Client: Which surface of the target does the binder cover?

Consultant: The target is a bacterial cupin domain-containing protein, and the minibinder covers an exposed strand edge and the loops beside it. Every structure and outcome here is a computed prediction, with nothing measured in an assay.

Client: The target sequence is: MAKVDERMSTLLKAVFQNWPNPLKEKKSAKITMEQGKILNFLGEGDPTHFTVLASTDKLTVGISKLIPGARYFSSIHKNSDEFYYLLSGTLTVLINDVDSSDVNEGESFLIAAGDKHEVFNFTDKMCVVLFCIAPEL

The starting binder is: QNVILILLKEEKFKPFRDEIYKIAAIFEAVDIDDEKYLKAALIMREIRDAVNDENLTDEIIEEKKKEFQKLLDKIQ

The two are predicted to dock like this:
């Protein structure tokens, strides 16, 4: 398996920058889950479901769902921090192939820009995560 | 608004293209419930595992395609 899939980062950047077109229409607003942009990925890793709620030049925020036993390929965000808050379930985060942390429901985790990260759901339940990436990819 | 990004650039997934497109169609449904999502995602995992199995044969491919089609039809 490739250690990092830069095609995935490029595709995510393109999608987030164009949805909902935040630079032209950035305005304070309530945003519901129904208004979110749903992205699904099918590839070498397990499928990944995202609902992007906000995407501006300053931040991207969304909800992701990880199926039981999920294994995803790793990523590096060179200029952006990533933050997780666990809404449901437990997420395992591997930093730079060596530092593993379990993030339980109600807990959070910060991924510094430049750190390689890989996420897993080693449990038998769906995992639901709020994610934030800042600044934009 | 739904976007599907398919990262199936490797030739090894070609035998299951029809099944993968059915999975993509299930994922494109707005407000898909978690049960349907999970069922379809688990089939995609089985496809990934099958195409990476060194013992995969044309006979096994045809058997798995029949099984996956039955499972996917139940979701749709």
């Amino acid at each position: 398996m490739a250690k990092v899939d830069e095609r995935m980062s490029t595709l995510l950047k393109a999608v987030f920058q164009n949805w909902p077109n935040p630079l032209k229409e950035k305005k304070s607003a309530k945003i519901t889950m129904e208004q979110g942009k749903i992205l699904n990925f099918l590839g070498e890793g397990d499928p990944t479901h995202f609902t992007v709620l906000a995407s501006t030049d300053k931040l991207t925020v969304g909800i992701s769902k990880l199926i039981p036993g999920a294994r995803y390929f790793s990523s590096i965000h060179k200029n952006s921090d990533e933050f997780y808050y666990l809404l449901s379930g437990t997420l395992t985060v591997l930093i730079n192939d060596v530092d593993s942390s379990d993030v339980n429901e109600g807990e959070s985790f910060l991924i510094a820009a430049g750190d390689k990260h890989e996420v897993f759901n080693f449990t038998d339940k769906m995992c639901v995560v709020l994610f934030c990436i800042a600044p934009e990819l | 608004q739904n976007v599907i990004l398919i990262l199936l650039k490797e030739e090894k997934f070609k035998p299951f293209r029809d099944e993968i497109y059915k999975i993509a169609a299930i994922f494109e449904a707005v407000d898909i419930d978690d049960e349907k999502y999970l069922k379809a995602a688990l089939i995609m995992r089985e496809i990934r595992d099958a195409v990476n199995d060194e013992n995969l044969t044309d006979e096994i491919i045809e058997e798995k395609k029949k099984e996956f089609q039955k499972l996917l039809d139940k979701i749709q």

How do they fit together?

Consultant: The binder's first strand pairs through its backbone with target I38, N40 and L42. Binder F27, A41 and M44 gather around target P47, Y37 lies against target H49, and R45 and R48 form salt bridges with target D46. Replacements always refer to the binder, and each variant is compared with the current lead, initially this design.

Client: True or false: K9Y, Y37N and M44I together strengthen binding.

Consultant: False; predicted binding weakens, with no reliable pose. Loop residue K9 has no steady contact to lose, but in the third helix Y37 packs against target H49 and I67, and M44 against L42 and P47. Shorter side chains may cover those surfaces poorly, though no single replacement can be blamed.

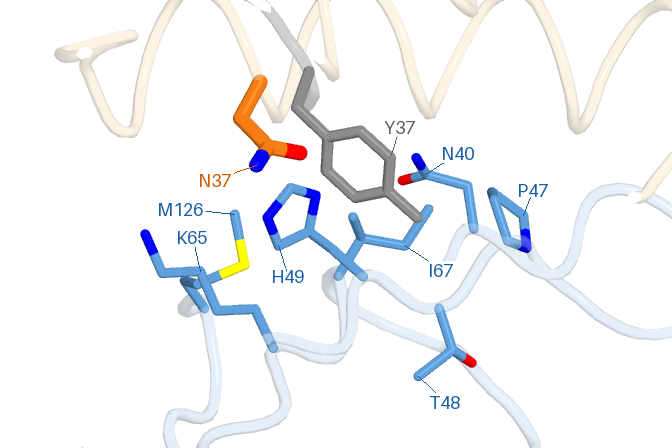
Y37N near target H49 and I67, with the old side chain gray, the new one orange and target residues blue. Dashes in these pictures mark polar contacts in a single prediction; the description keeps to bonds found in a majority of the models.

Client: What is the net effect of L5A, I6K and E10R?

Consultant: A predicted loss, and the placement becomes uncertain. In the lead's strand, L5 rests on target F41 and I6 only grazes L42. E10R, in the first helix, removes a like charge near target E44, but any benefit is perhaps outweighed by making the strand less hydrophobic.

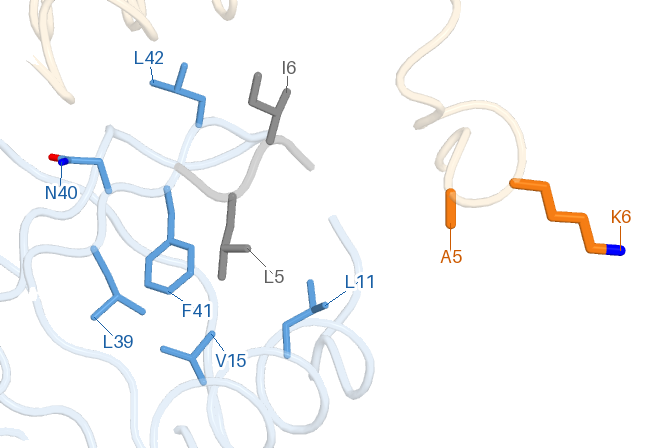
L5A and I6K, overlaid on the earlier pose, near target F41 and L42.

Client: Does V3A reduce the binder's hold?

Consultant: No, the predicted hold is about the same. V3 packs against target K37 and L39 and pairs with I38 and N40, whereas alanine just brushes I38. This end of the strand seems to tolerate looser contact.

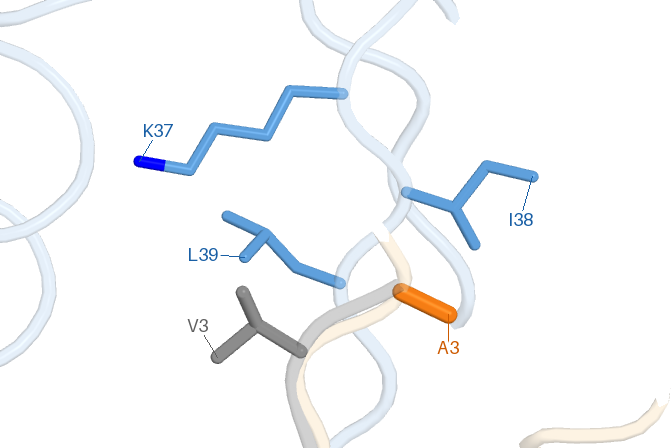
V3A beside target K37, I38 and L39.

Client: Would L8M make the binder better?

Consultant: Probably not; the prediction looks unchanged. L8, in the loop after the strand, touches target G43, while methionine finds no steady partner. That contact appears dispensable here.

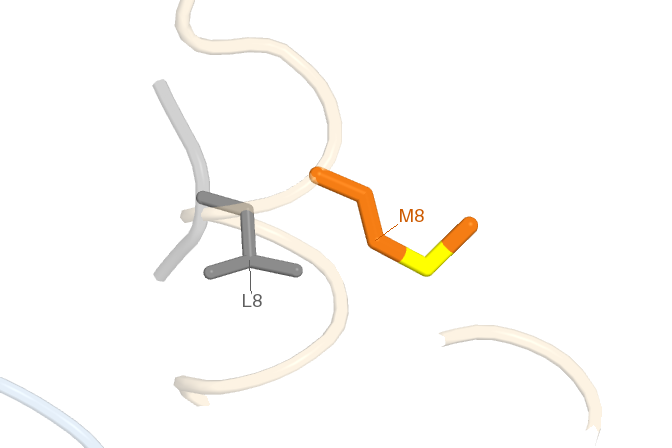
L8M, with the old binder overlaid on the new pose and no target residue close enough to draw.

Client: With Q1M, L8A and V51I, is the binder stronger or weaker?

Consultant: Neither; predicted binding is comparable. M1 keeps the terminal backbone bond to target I38 and adds one to G36. A8 trades packing on target G43 for a backbone bond to L42, and helix position 51 makes no steady contact either way. The new bonds bring no evident gain, so the starting design stays.

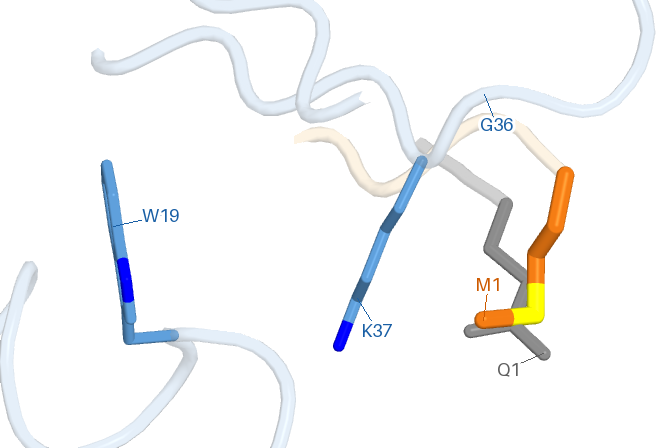
Q1M near target W19, G36 and K37.

Client: Assume Q1Y, D31F and L38V are introduced. Is binding predicted to drop?

Consultant: Yes, sharply, leaving no dependable pose. Q1 bonds to target I38 through its backbone, loop residue D31 has no steady contact, and L38 in the third helix covers target I67 and P68. Valine's shorter reach or an exposed phenylalanine could be responsible, but the effects cannot be separated.

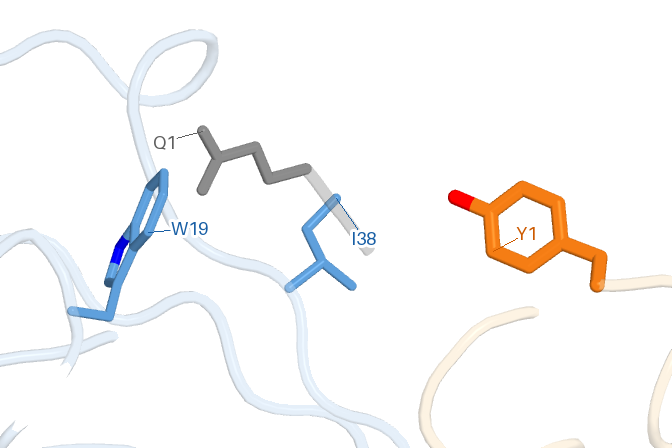
Q1Y, overlaid on the earlier pose, near target W19 and I38.

Client: True or false: N2K, I6F and M44Y strengthen binding.

Consultant: True, predicted binding improves, and this becomes the current lead. N2 merely leans on target I38, while K2 takes over V3's backbone bonds to I38 and N40, suggesting that the strand slides. Where I6 grazes target L42, F6 pairs with it and packs against L11, F41 and G43. Y44 keeps methionine's packing on target L42 and P47 and adds a hydrogen bond to the G43 backbone. Tyrosine's ring and hydroxyl plausibly suit a hydrophobic patch bordered by exposed backbone, although the credit belongs to the set.

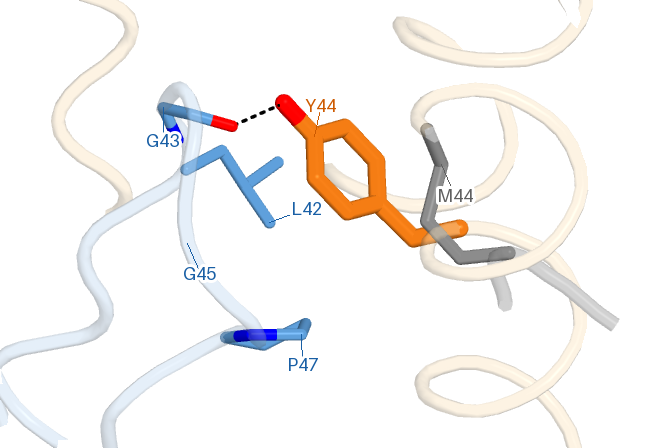
M44Y beside target L42, G43 and P47.

Client: What is the net effect of L5P, F13Q and Y37L?

Consultant: A net loss in predicted binding. The pose shifts, P5 loses leucine's contact with target L42, and Q13 loses phenylalanine's contact with E44. L37 keeps target H49 but exchanges I67 for K65 and M126. Proline lacks a backbone NH and may disrupt the strand.

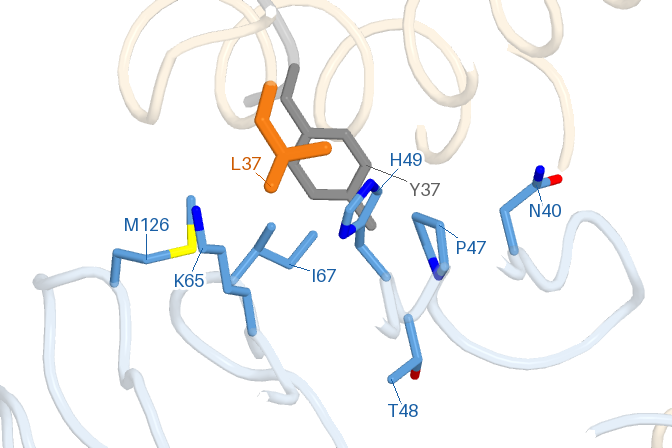
Y37L among target H49, K65, I67 and M126.

Client: Does I4V loosen the hold?

Consultant: No, the modelled hold is essentially unaffected. I4 pairs with target N40 and L42 and rests on F41, whereas V4 pairs with I38 and N40 and rests on W19 and L39. Both side chains suit strands, and the binder apparently finds a comparable alignment. The lead stays.

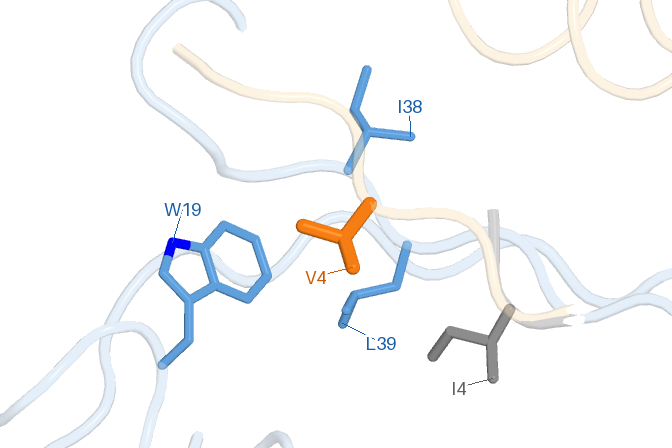
I4V near target W19, I38 and L39, with the old binder overlaid on the new pose.

Client: Would F6P, E19P and L38I improve the binder?

Consultant: Probably not; the prediction looks worse. P6 loses phenylalanine's packing and its backbone bond to target L42. Position 19 has no steady contact either way, but proline could distort the second helix. I38 of the binder meets target P68 and M126 instead of I67. The binder shifts, and new contacts with target R7 and M8 evidently do not compensate.

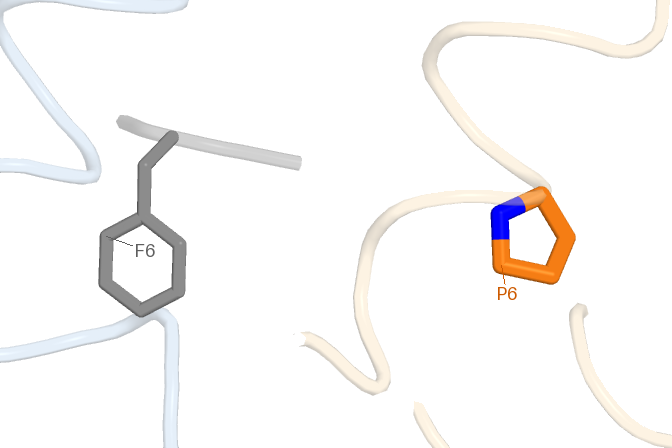
F6P, with the old binder overlaid on the new pose and no target residue near enough to show.

Client: Would you call the F6K, R45K and N52D variant stronger or weaker?

Consultant: Much weaker in the prediction, with no trustworthy pose. F6K removes the ring lying on target L11 and F41. R45K keeps the charge, but lysine may struggle to bridge target D46 and the P68 backbone as arginine does. N52D puts an acid where asparagine bonds to target E44, inviting repulsion. Any of these could contribute.

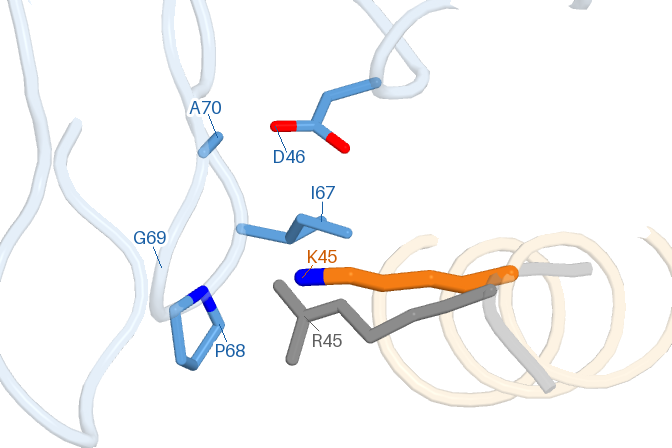
R45K near target D46, I67 and P68.

Client: Suppose V3A, Y44Q and R48M go in. Is binding expected to fall?

Consultant: Yes, it is predicted to fall, and the pose moves. A3 trades packing on target N40 and L42 for a backbone bond to I38. Q44 still touches target L42 and P47, but bonds to N40 and H49 instead of G43. M48 packs nearby without arginine's bonds to target E44 and D46. Since V3A alone is neutral in the starting design, I suspect the helix replacements.

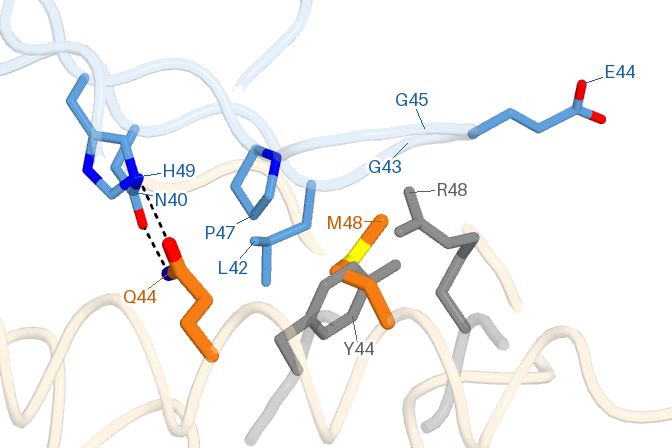
Y44Q and R48M near target L42, G43, E44 and P47.

Client: True or false: K2L, I4E and R45M strengthen binding.

Consultant: False; predicted binding is far weaker, and no convincing pose emerges. K2 and I4 pair with the target strand and pack on its L39 and F41, respectively. I4E puts a charge at a hydrophobic contact, while R45M removes the charge facing target D46. Both are plausible costs.

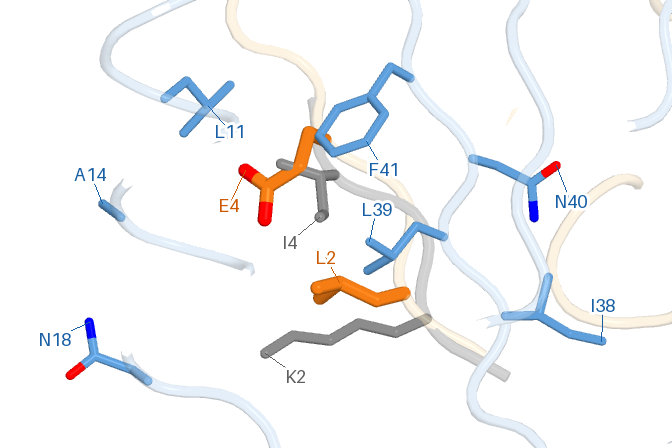
I4E and K2L near target L39, N40 and F41.

Client: What is the net effect of K9D?

Consultant: A predicted gain, making this the current lead. K9 has no steady contact, whereas D9 forms a hydrogen bond with target E44 involving backbone. Binder Q1 and V3 also regain backbone bonds to target I38. Charge attraction cannot explain an acid doing better beside an acid, so aspartate may instead favor a helpful loop shape.

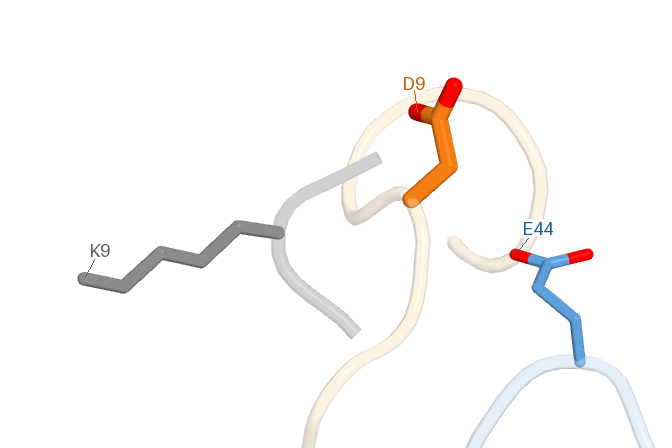
K9D beside target E44, with the old binder overlaid on the new pose.

Client: Do L7I, Y37G and Y44L reduce the hold?

Consultant: Yes, the predicted hold is greatly reduced, and the binder shifts. Loop residue L7 nestles against target R7, M8, L11 and F41, while isoleucine hardly reaches L42. G37 loses tyrosine's contacts with target N40 and H49. L44 retains the packing but has no hydroxyl for target G43. The losses probably add up.

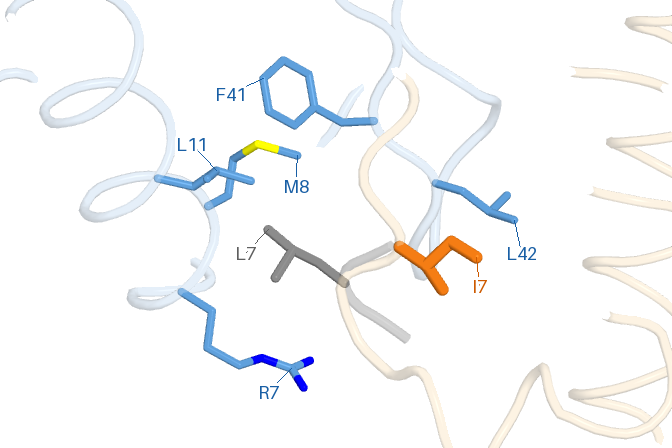
L7I near target R7, M8, L11, F41 and L42.

Client: Would L5K make a better binder?

Consultant: Probably not; predicted binding stays level, so the lead stands. K5 preserves leucine's backbone bonds to target N40 and L42, still packs on F41 and also touches N18. Lysine's long hydrocarbon stem can apparently stand in for leucine.

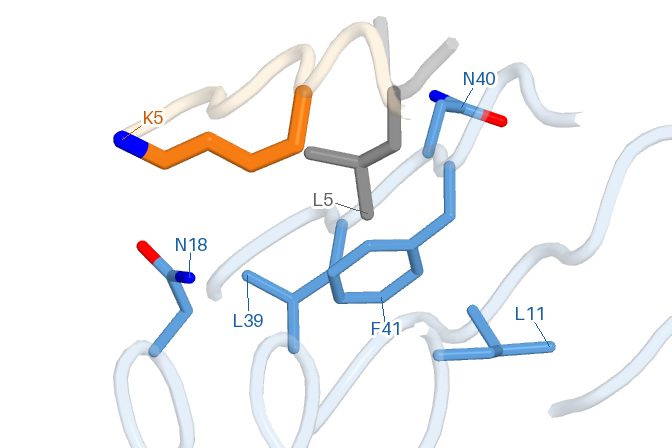
L5K near target N18, N40 and F41.

Client: With I4V, L8M and D58E, is the binder stronger or weaker?

Consultant: Stronger, by prediction, so these are carried forward. V4 packs on target N40 and L42 just as I4 does. M8 keeps leucine's contact with target G43 and adds packing on L42 and backbone hydrogen bonds with R7 and L42. Position 58, in the fourth helix, makes no steady contact before or after. M8 may anchor the loop, but L8M and I4V are each neutral alone in earlier leads, so the gain may depend on context.

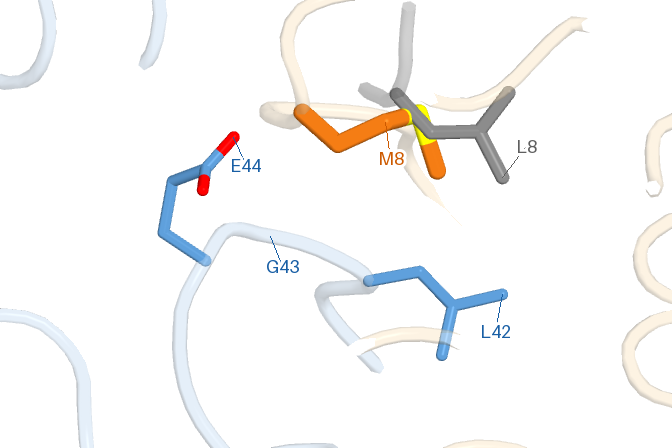
L8M beside target L42, G43 and E44.

Client: Which design is best overall?

Consultant: That variant, which carries N2K, I4V, I6F, L8M, K9D, M44Y and D58E. It is predicted to bind far better than the start, with a confidently modelled interface.

Its sequence is: QKVVLFLMDEEKFKPFRDEIYKIAAIFEAVDIDDEKYLKAALIYREIRDAVNDENLTEEIIEEKKKEFQKLLDKIQ

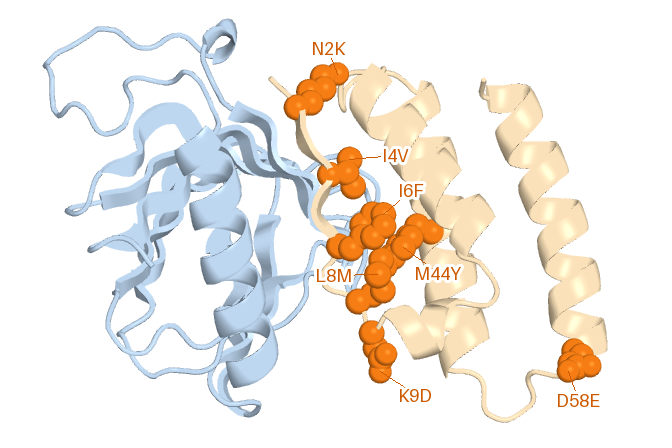
The final complex, with the target pale blue, the binder pale orange and side chains that differ from the start as orange spheres.

Client: What does this target want from a binder?

Consultant: The predictions favor a strand pairing with target I38, N40 and L42, followed by hydrophobic side chains at binder positions 6 to 8, around target L11, F41 and L42, and aspartate at 9. Positions 3 and 5 allow some latitude. On the helices, they favor F27 and Y44 over target L42 and P47, Y37 against H49, L38 against I67, and arginines at 45 and 48 facing D46.

They disfavor variants that put proline in the strand, place a charge at position 4 or 6, shrink the tyrosines or replace those arginines. These warnings come from combined replacements, so each individual cost remains uncertain.